The target is a flavin reductase-like domain-containing protein from Actinomycetes: MMAEPLFDSAEFRQVCGHFPTGVTAVTAVTAGGAVAALTVNSFTSVSLHPAKVLFCVTSFSSSFPVLMDADRIAVHILSQDQEDVARRFATSGLSGEQRLDGVSWVPGPDGVPLLPDTPAILAGRRDEVITSGDHVIVLIDVDRVHLKPTDVPALSFYRGRFVTPSRTTE

The starting design is a 74-residue minibinder: MSRRERRRRIREVKKELRDLEAQYRAMKRFKQGETPFSGYFEAGDINEKSIDRKMDEVKDRYNYLKELLEELEQ

Folding the sequences together gives this model.
Amino acid sequence: MMAEPLFDSAEFRQVCGHFPTGVTAVTAVTAGGAVAALTVNSFTSVSLHPAKVLFCVTSFSSSFPVLMDADRIAVHILSQDQEDVARRFATSGLSGEQRLDGVSWVPGPDGVPLLPDTPAILAGRRDEVITSGDHVIVLIDVDRVHLKPTDVPALSFYRGRFVTPSRTTE
Amino acid sequence: MSRRERRRRIREVKKELRDLEAQYRAMKRFKQGETPFSGYFEAGDINEKSIDRKMDEVKDRYNYLKELLEELEQ
Repeated sequence: MMAEPLFDSAEFRQVCGHFPTGVTAVTAVTAGGAVAALTVNSFTSVSLHPAKVLFCVTSFSSSFPVLMDADRIAVHILSQDQEDVARRFATSGLSGEQRLDGVSWVPGPDGVPLLPDTPAILAGRRDEVITSGDHVIVLIDVDRVHLKPTDVPALSFYRGRFVTPSRTTE
Repeated sequence: MSRRERRRRIREVKKELRDLEAQYRAMKRFKQGETPFSGYFEAGDINEKSIDRKMDEVKDRYNYLKELLEELEQ
């Protein structure tokens, strides 16, 4: 058994919460048509050549079987106007299909659900999956991006709360 | 199996055992009411109806790998 750390999960969560993040909505589709829709804020860019991003998900997530079997995955970097999407995709007891049924979405050219009001979208195929403790890191080989101009601030998360940037530093 | 390949395999098995233990403990803590990691919105994305089956699967894999590790280290 591993040694017990000198902190508990609440302390660890609290400390990590001091690192502000954006918020993403992740969608996925399998060849059989099963879908996932979940909120994730553990997103980061990884590589330029080839283009790669990652996010993390617990290995016992209800979305995990779909994410592991998915042909296509899309990552939506949400604006502050999409807090309702972020909350819906994090709501207990809803399937991926039920989550999508409550928001505006369209099938992408490759079948993956896209949220068209989103200013920044990355899409691709699952690359590597790395297990680390109680989570997996899901790497995505990005082959499509979409960016539309917007003055709407990004949806952000800080110390357990949705926040928005209040001003640009020079 | 070469000595180098055996060492690599031992390291891989030991890592998987640590990860499986972490997964089992995380599921147990969730059943006891602990909120998931604060940087994740994943509490609502956990399948409460099948968590016991998932825990059994992790335990079975753990036991299998414990036996494999004993064989590799002999």

The target site includes an aromatic patch at Phe157 and Phe162, a serine-rich loop around Phe60 with Arg99 nearby, the Thr131–Asp134 stretch, and a helix bearing Phe12 and Arg13. The binder meets it mainly through its first two helices and the loop between them. All structures and binding effects here are model predictions, so experiments might show otherwise.

The first step, Q23Y+D45L, gives a much poorer predicted binder, with no reliable pose. In the starting design, Asp45 hydrogen-bonds to the target's Ser61, Ser62 and Ser63 and forms a salt bridge with Arg99. Leucine's side chain can do neither, a likely cost, though tyrosine may also crowd the spot where binder Gln23 meets target Gly133.

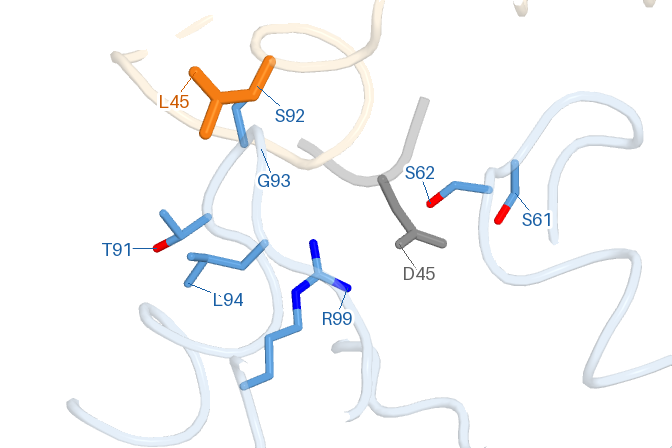
D45L is overlaid on the earlier pose near target Ser61, Ser62 and Arg99, with the old side chain gray, the new one orange and target residues blue. The close-ups each come from a single predicted structure, whose polar contacts are dashed; the description keeps to bonds found in a majority of the models.

D19L+E21Y+A26L+E42S is predicted to be very harmful and leaves the placement uncertain. Binder Asp19 hydrogen-bonds to the backbone of target Gly133, and Glu42 to target His135. Leucine cannot make the first bond, and serine may be too short for the second. Enlarging Ala26 could also crowd target Phe60.

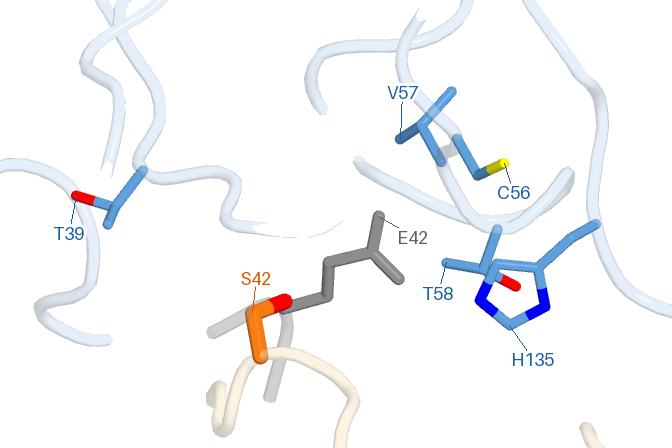
E42S is overlaid on the earlier pose beside target Thr58 and His135.

E21V+F37L is predicted to be helpful and becomes the incumbent. Val21 has no lasting target contact. Leu37 keeps phenylalanine's contact with target Phe12 and trades Cys16 for His135. Nearby, binder Thr35, Ser38 and Tyr40 pick up target Arg13, Asn41 and Ala90, respectively, although Gln23's bond to Gly133 and some other contacts go. The smaller side chain may let the loop settle differently.

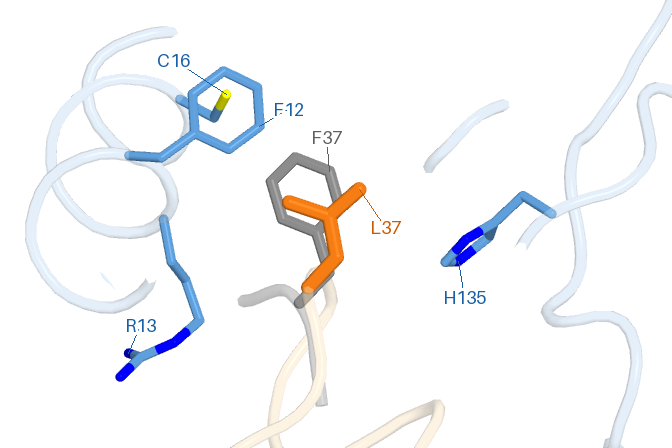
F37L is shown with target Phe12, Arg13, Cys16 and His135.

With K15G+T35E+G44N, predicted binding is far poorer and no dependable pose emerges. Glycine removes the lysine side chain that bonds to target Thr131's backbone, and may loosen the first helix. Binder Gly44 bonds to target Arg99 through its backbone, an approach that may leave no room for a side chain. Glutamate's effect near target Arg13 is unknown.

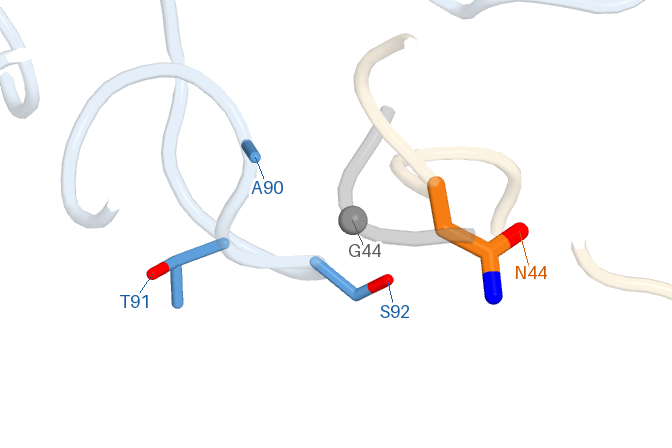
G44N is shown beside target Ala90, Thr91 and Ser92.

T35P+S38H+F41L+I46V makes a better predicted binder, the new incumbent. Pro35 still rests against target Arg13 and adds a backbone hydrogen bond to it, perhaps by stiffening the loop. Leu41 keeps nonpolar contact with target Phe157 and Phe162, and Val46 stays on Phe60. Against that, His38 gives up serine's bond to target Asn41, and binder Tyr40 leaves Ala90. No single mutation can take the credit.

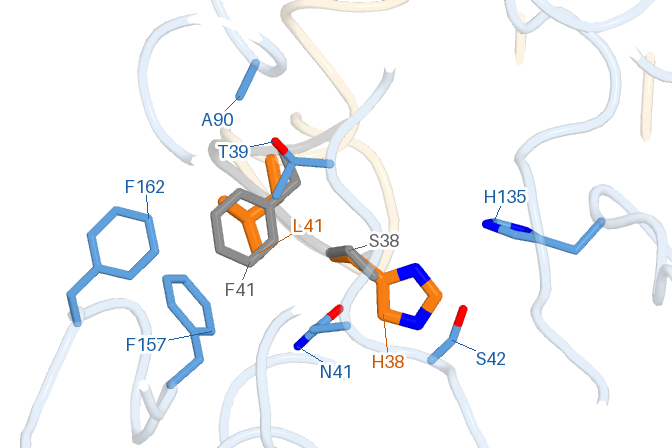
F41L and S38H are shown with target Asn41, Ser42, Phe157 and Phe162.

R25I+A26G+P36A+D45L is predicted to do great harm, and the complex is unresolved. Leucine again removes the carboxylate facing the target's serines and Arg99. Gly26 also loses the methyl group lying against target Phe60 and Asp134. Binder Arg25 and Pro36 have little direct contact to lose.

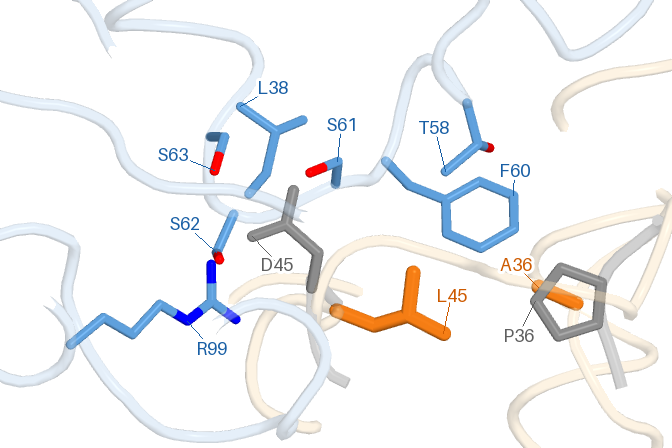
D45L and P36A are shown with target Phe60, Ser61, Ser62, Ser63 and Arg99.

A far poorer predicted binder, without a trustworthy pose, comes from D19L+A22Y+D45G+V46T. Both hydrogen-bonding aspartates go at once. Tyrosine also adds bulk where binder Ala22 lies against target Gly133, and threonine brings a hydroxyl to the nonpolar contact with Phe60. Any of these could contribute.

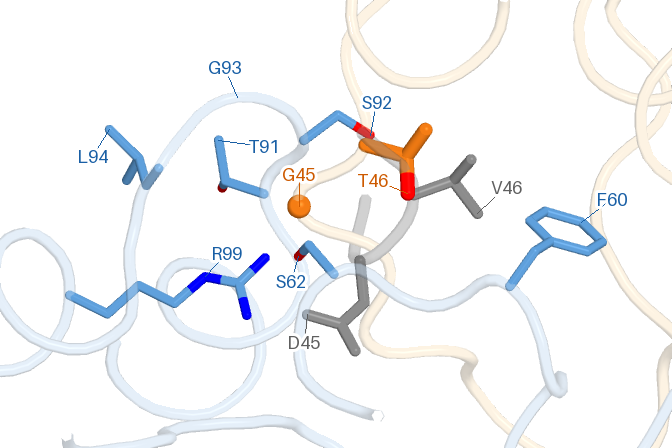
D45G and V46T are shown near target Phe60, Ser62 and Arg99.

R25L+L41N+E42T+K54E is predicted to be harmful. Asparagine at binder position 41 loses leucine's contact with target Phe157 and Phe162, as might be expected of a polar amide. Thr42 loses glutamate's bonds to target His135 and the Thr58 backbone, and Glu54 only grazes Phe60, which lysine lay against. Position 25 remains clear of the target.

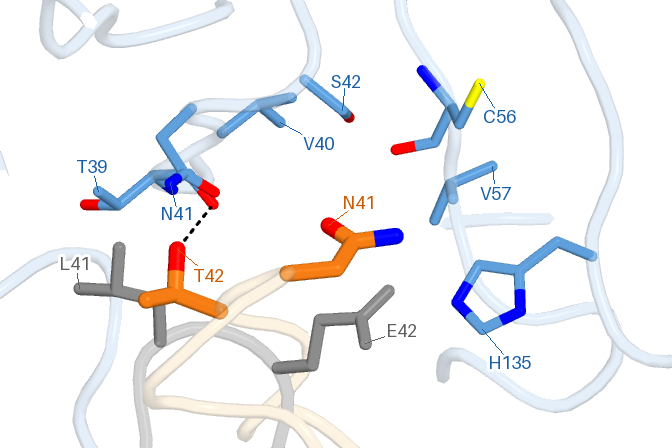
L41N and E42T are shown near target Asn41 and His135, with the old binder overlaid on the new pose.

Q23Y+G44Y yields a much poorer predicted binder that cannot be placed with confidence. Large rings replace binder Gln23, against target Ser59, and Gly44, at Arg99. Crowding is plausible and would fit the earlier Q23Y and G44N variants.

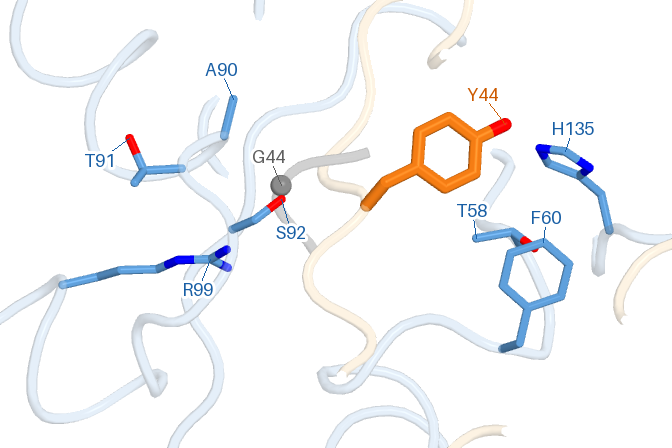
G44Y is shown with target Ala90, Thr91, Ser92 and Arg99.

For A22Q+H38L, the predicted effect is very harmful. Gln22 still touches target Gly133, and Leu38, like histidine, only brushes target Asn41 and Ser42. Such similar contacts do not explain the drop.

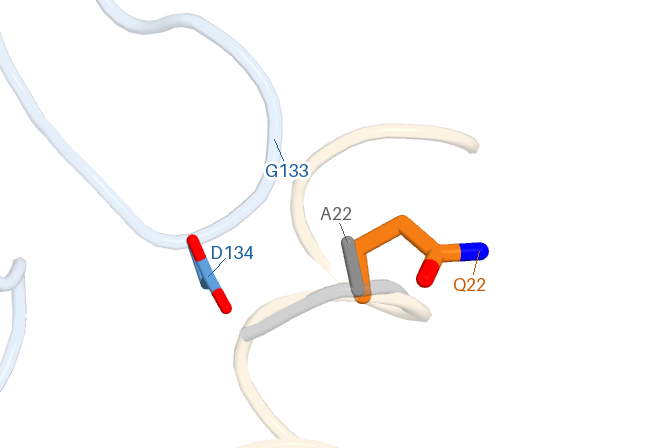
A22Q is shown beside target Gly133 and Asp134.

K15R+D19S+Q23M+E34R is a far poorer predicted binder with no settled pose. The first three mutations alter the helix face that meets target Thr131–Gly133 and Ser59, where serine may not reach as aspartate does. E34R replaces the partner of target Ser9 and puts a positive charge near Arg13, probably causing repulsion.

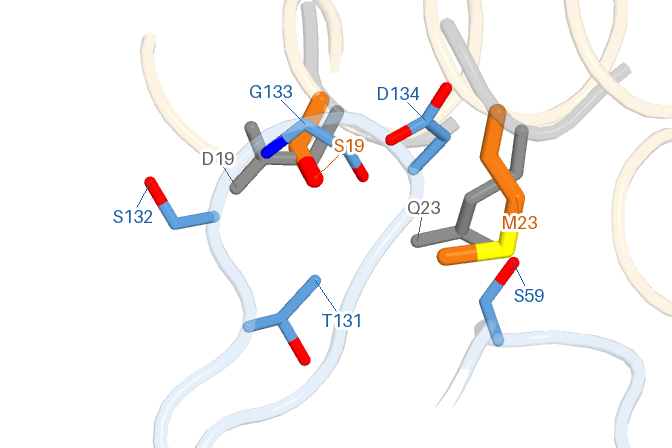
D19S and Q23M are overlaid on the earlier pose near target Ser59 and Thr131–Asp134.

K31L+E34D+S50D is predicted to be helpful and takes over as incumbent. Asp34 keeps the hydrogen bond to target Ser9 and adds a salt bridge to Arg13, suggesting that the shorter acid places its charge better. Binder Leu37 loses touch with target His135. Positions 31 and 50 make no persistent target contact before or after, though indirect effects are possible.

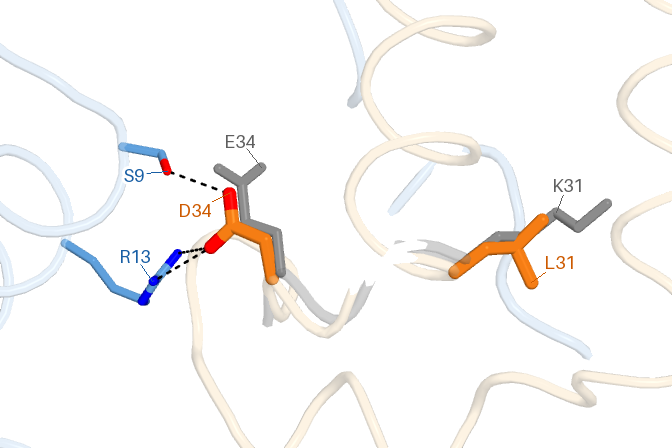
E34D and K31L are shown with target Ser9 and Arg13.

Predicted binding is much poorer after D34N+D45G. Neutral Asn34 holds neither target Ser9 nor Arg13, and Gly45 retains only a backbone bond to Ser62. A new salt bridge from binder Arg29 to target Asp134 does not compensate. The result points to the value of one or both removed carboxylates.

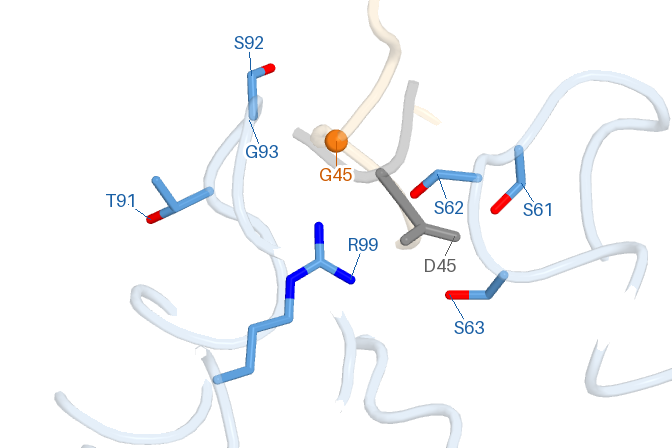
D45G is shown with target Ser61, Ser62, Ser63 and Arg99.

L41A+E42D+V46E+I51V is also predicted to be very harmful. Ala41 falls short of target Phe157 and Phe162, while Asp42 keeps the His135 bond but loses the one to Thr58. Target Phe60 loses nonpolar cover: Glu46 lies against Ser62 instead, Val51 hardly reaches the ring, and binder Ala26 leaves it. Binder Asp34 also loses both its partners.

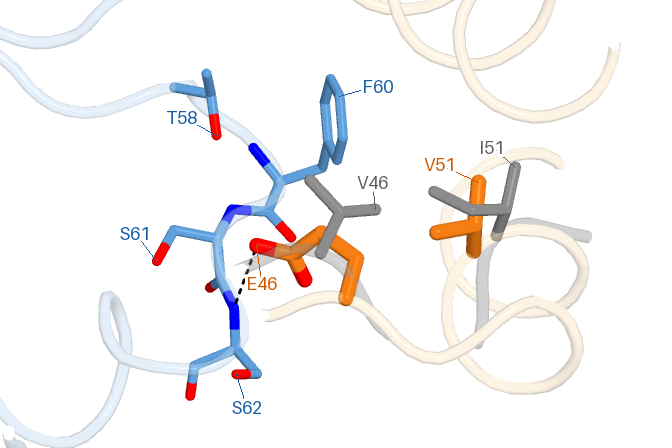
V46E and I51V are shown near target Phe60 and Ser62.

M27P+G39D produces a far poorer predicted binder of uncertain pose. Proline removes methionine's contact with target Phe60 and probably distorts the first helix. Binder Gly39 only skims target Arg13, but the loop may need its small size or flexibility.

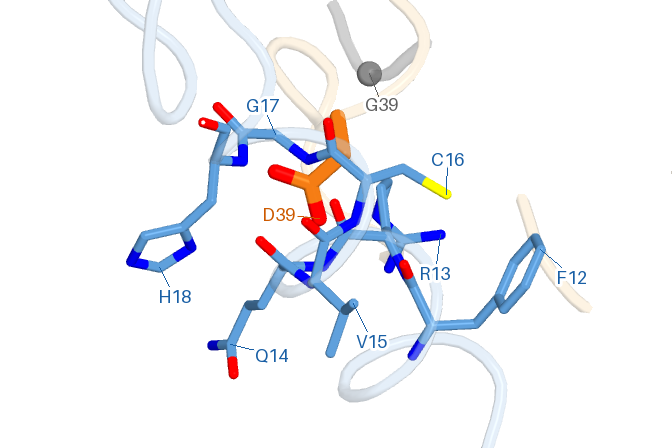
G39D is overlaid on the earlier pose beside target Phe12, Arg13 and Cys16.

D19E+A22G+L41E is predicted to be strongly harmful. Glu19 keeps the charge yet loses the bond to target Gly133, Gly22 no longer rests on that residue, and binder Lys15 releases Thr131. Glu41 retains only target Phe157, which binder Tyr40 now leaves. A carboxylate probably suits this aromatic patch badly.

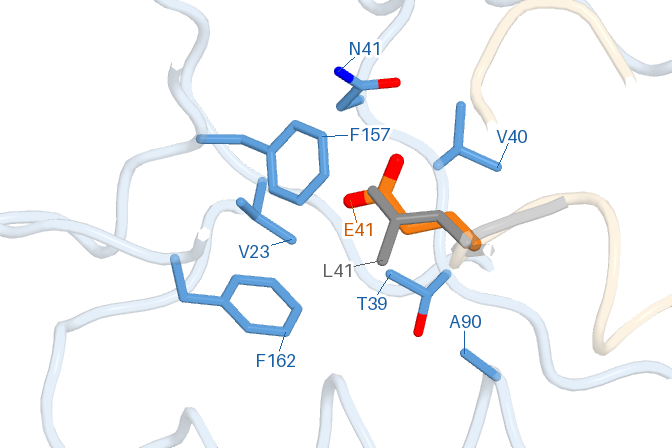
L41E is shown with target Thr39, Asn41, Phe157 and Phe162.

D19M+L37I+L41T gives a much poorer predicted binder and no credible pose. Methionine cannot replace aspartate's bond to target Gly133, and threonine is shorter and more polar than the leucine on Phe157 and Phe162. Isoleucine's different branching might also disturb the contact with target Phe12.

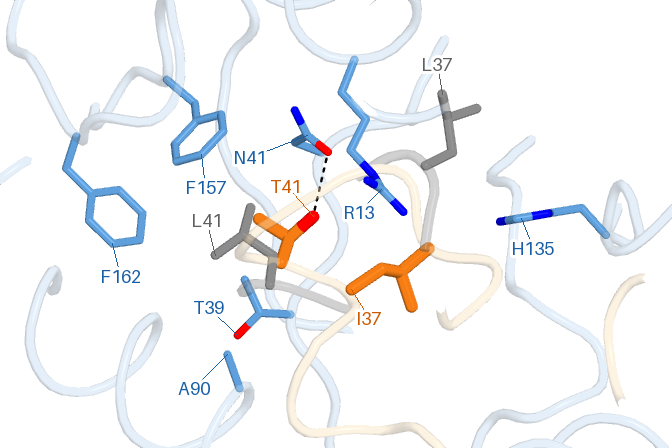
L41T and L37I are shown near target Arg13, Asn41, Phe157 and Phe162.

The best design carries E21V+K31L+E34D+T35P+F37L+S38H+F41L+I46V+S50D. It is a far better predicted binder than the start, with a confidently modelled interface.

Its sequence is: MSRRERRRRIREVKKELRDLVAQYRAMKRFLQGDPPLHGYLEAGDVNEKDIDRKMDEVKDRYNYLKELLEELEQ

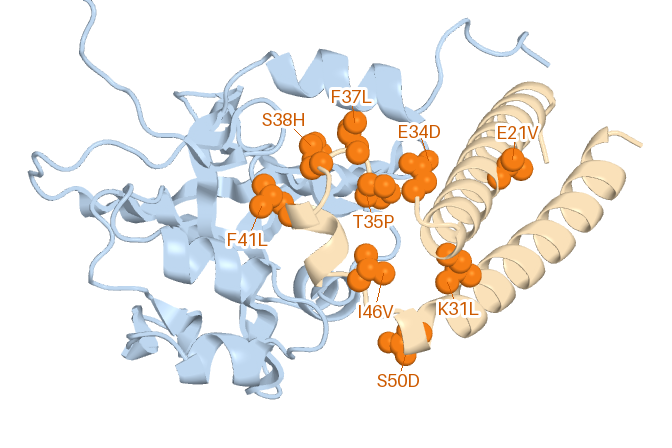
The final complex shows the target in pale blue, the binder in pale orange and the side chains changed from the start as orange spheres.

Since no mutation is tested alone, what this target wants is inferred from combinations. The predictions favor precisely placed acids on the binder: Asp45 for the target's serine loop and Arg99, Asp19 for the Gly133 backbone, Glu42 for Thr58 and His135, and Asp34 for Ser9 and Arg13. Length appears to matter as well as charge.

They also favor sizeable nonpolar groups against the target's rings: binder Leu41, supported by Tyr40, on Phe157 and Phe162; Leu37 on Phe12; and Met27, Phe30, Val46 and Ile51 around Phe60. Binder Pro35 suits target Arg13, and Lys15 bonds to the Thr131 backbone. Close approaches appear best served by the binder's existing Ala22, Ala26, Gly39 and Gly44. The predictions argue against removing those acids, putting a small or polar residue at binder position 41, adding bulk at 22, 23 or 44, and placing glycine or proline in the first helix's contact face.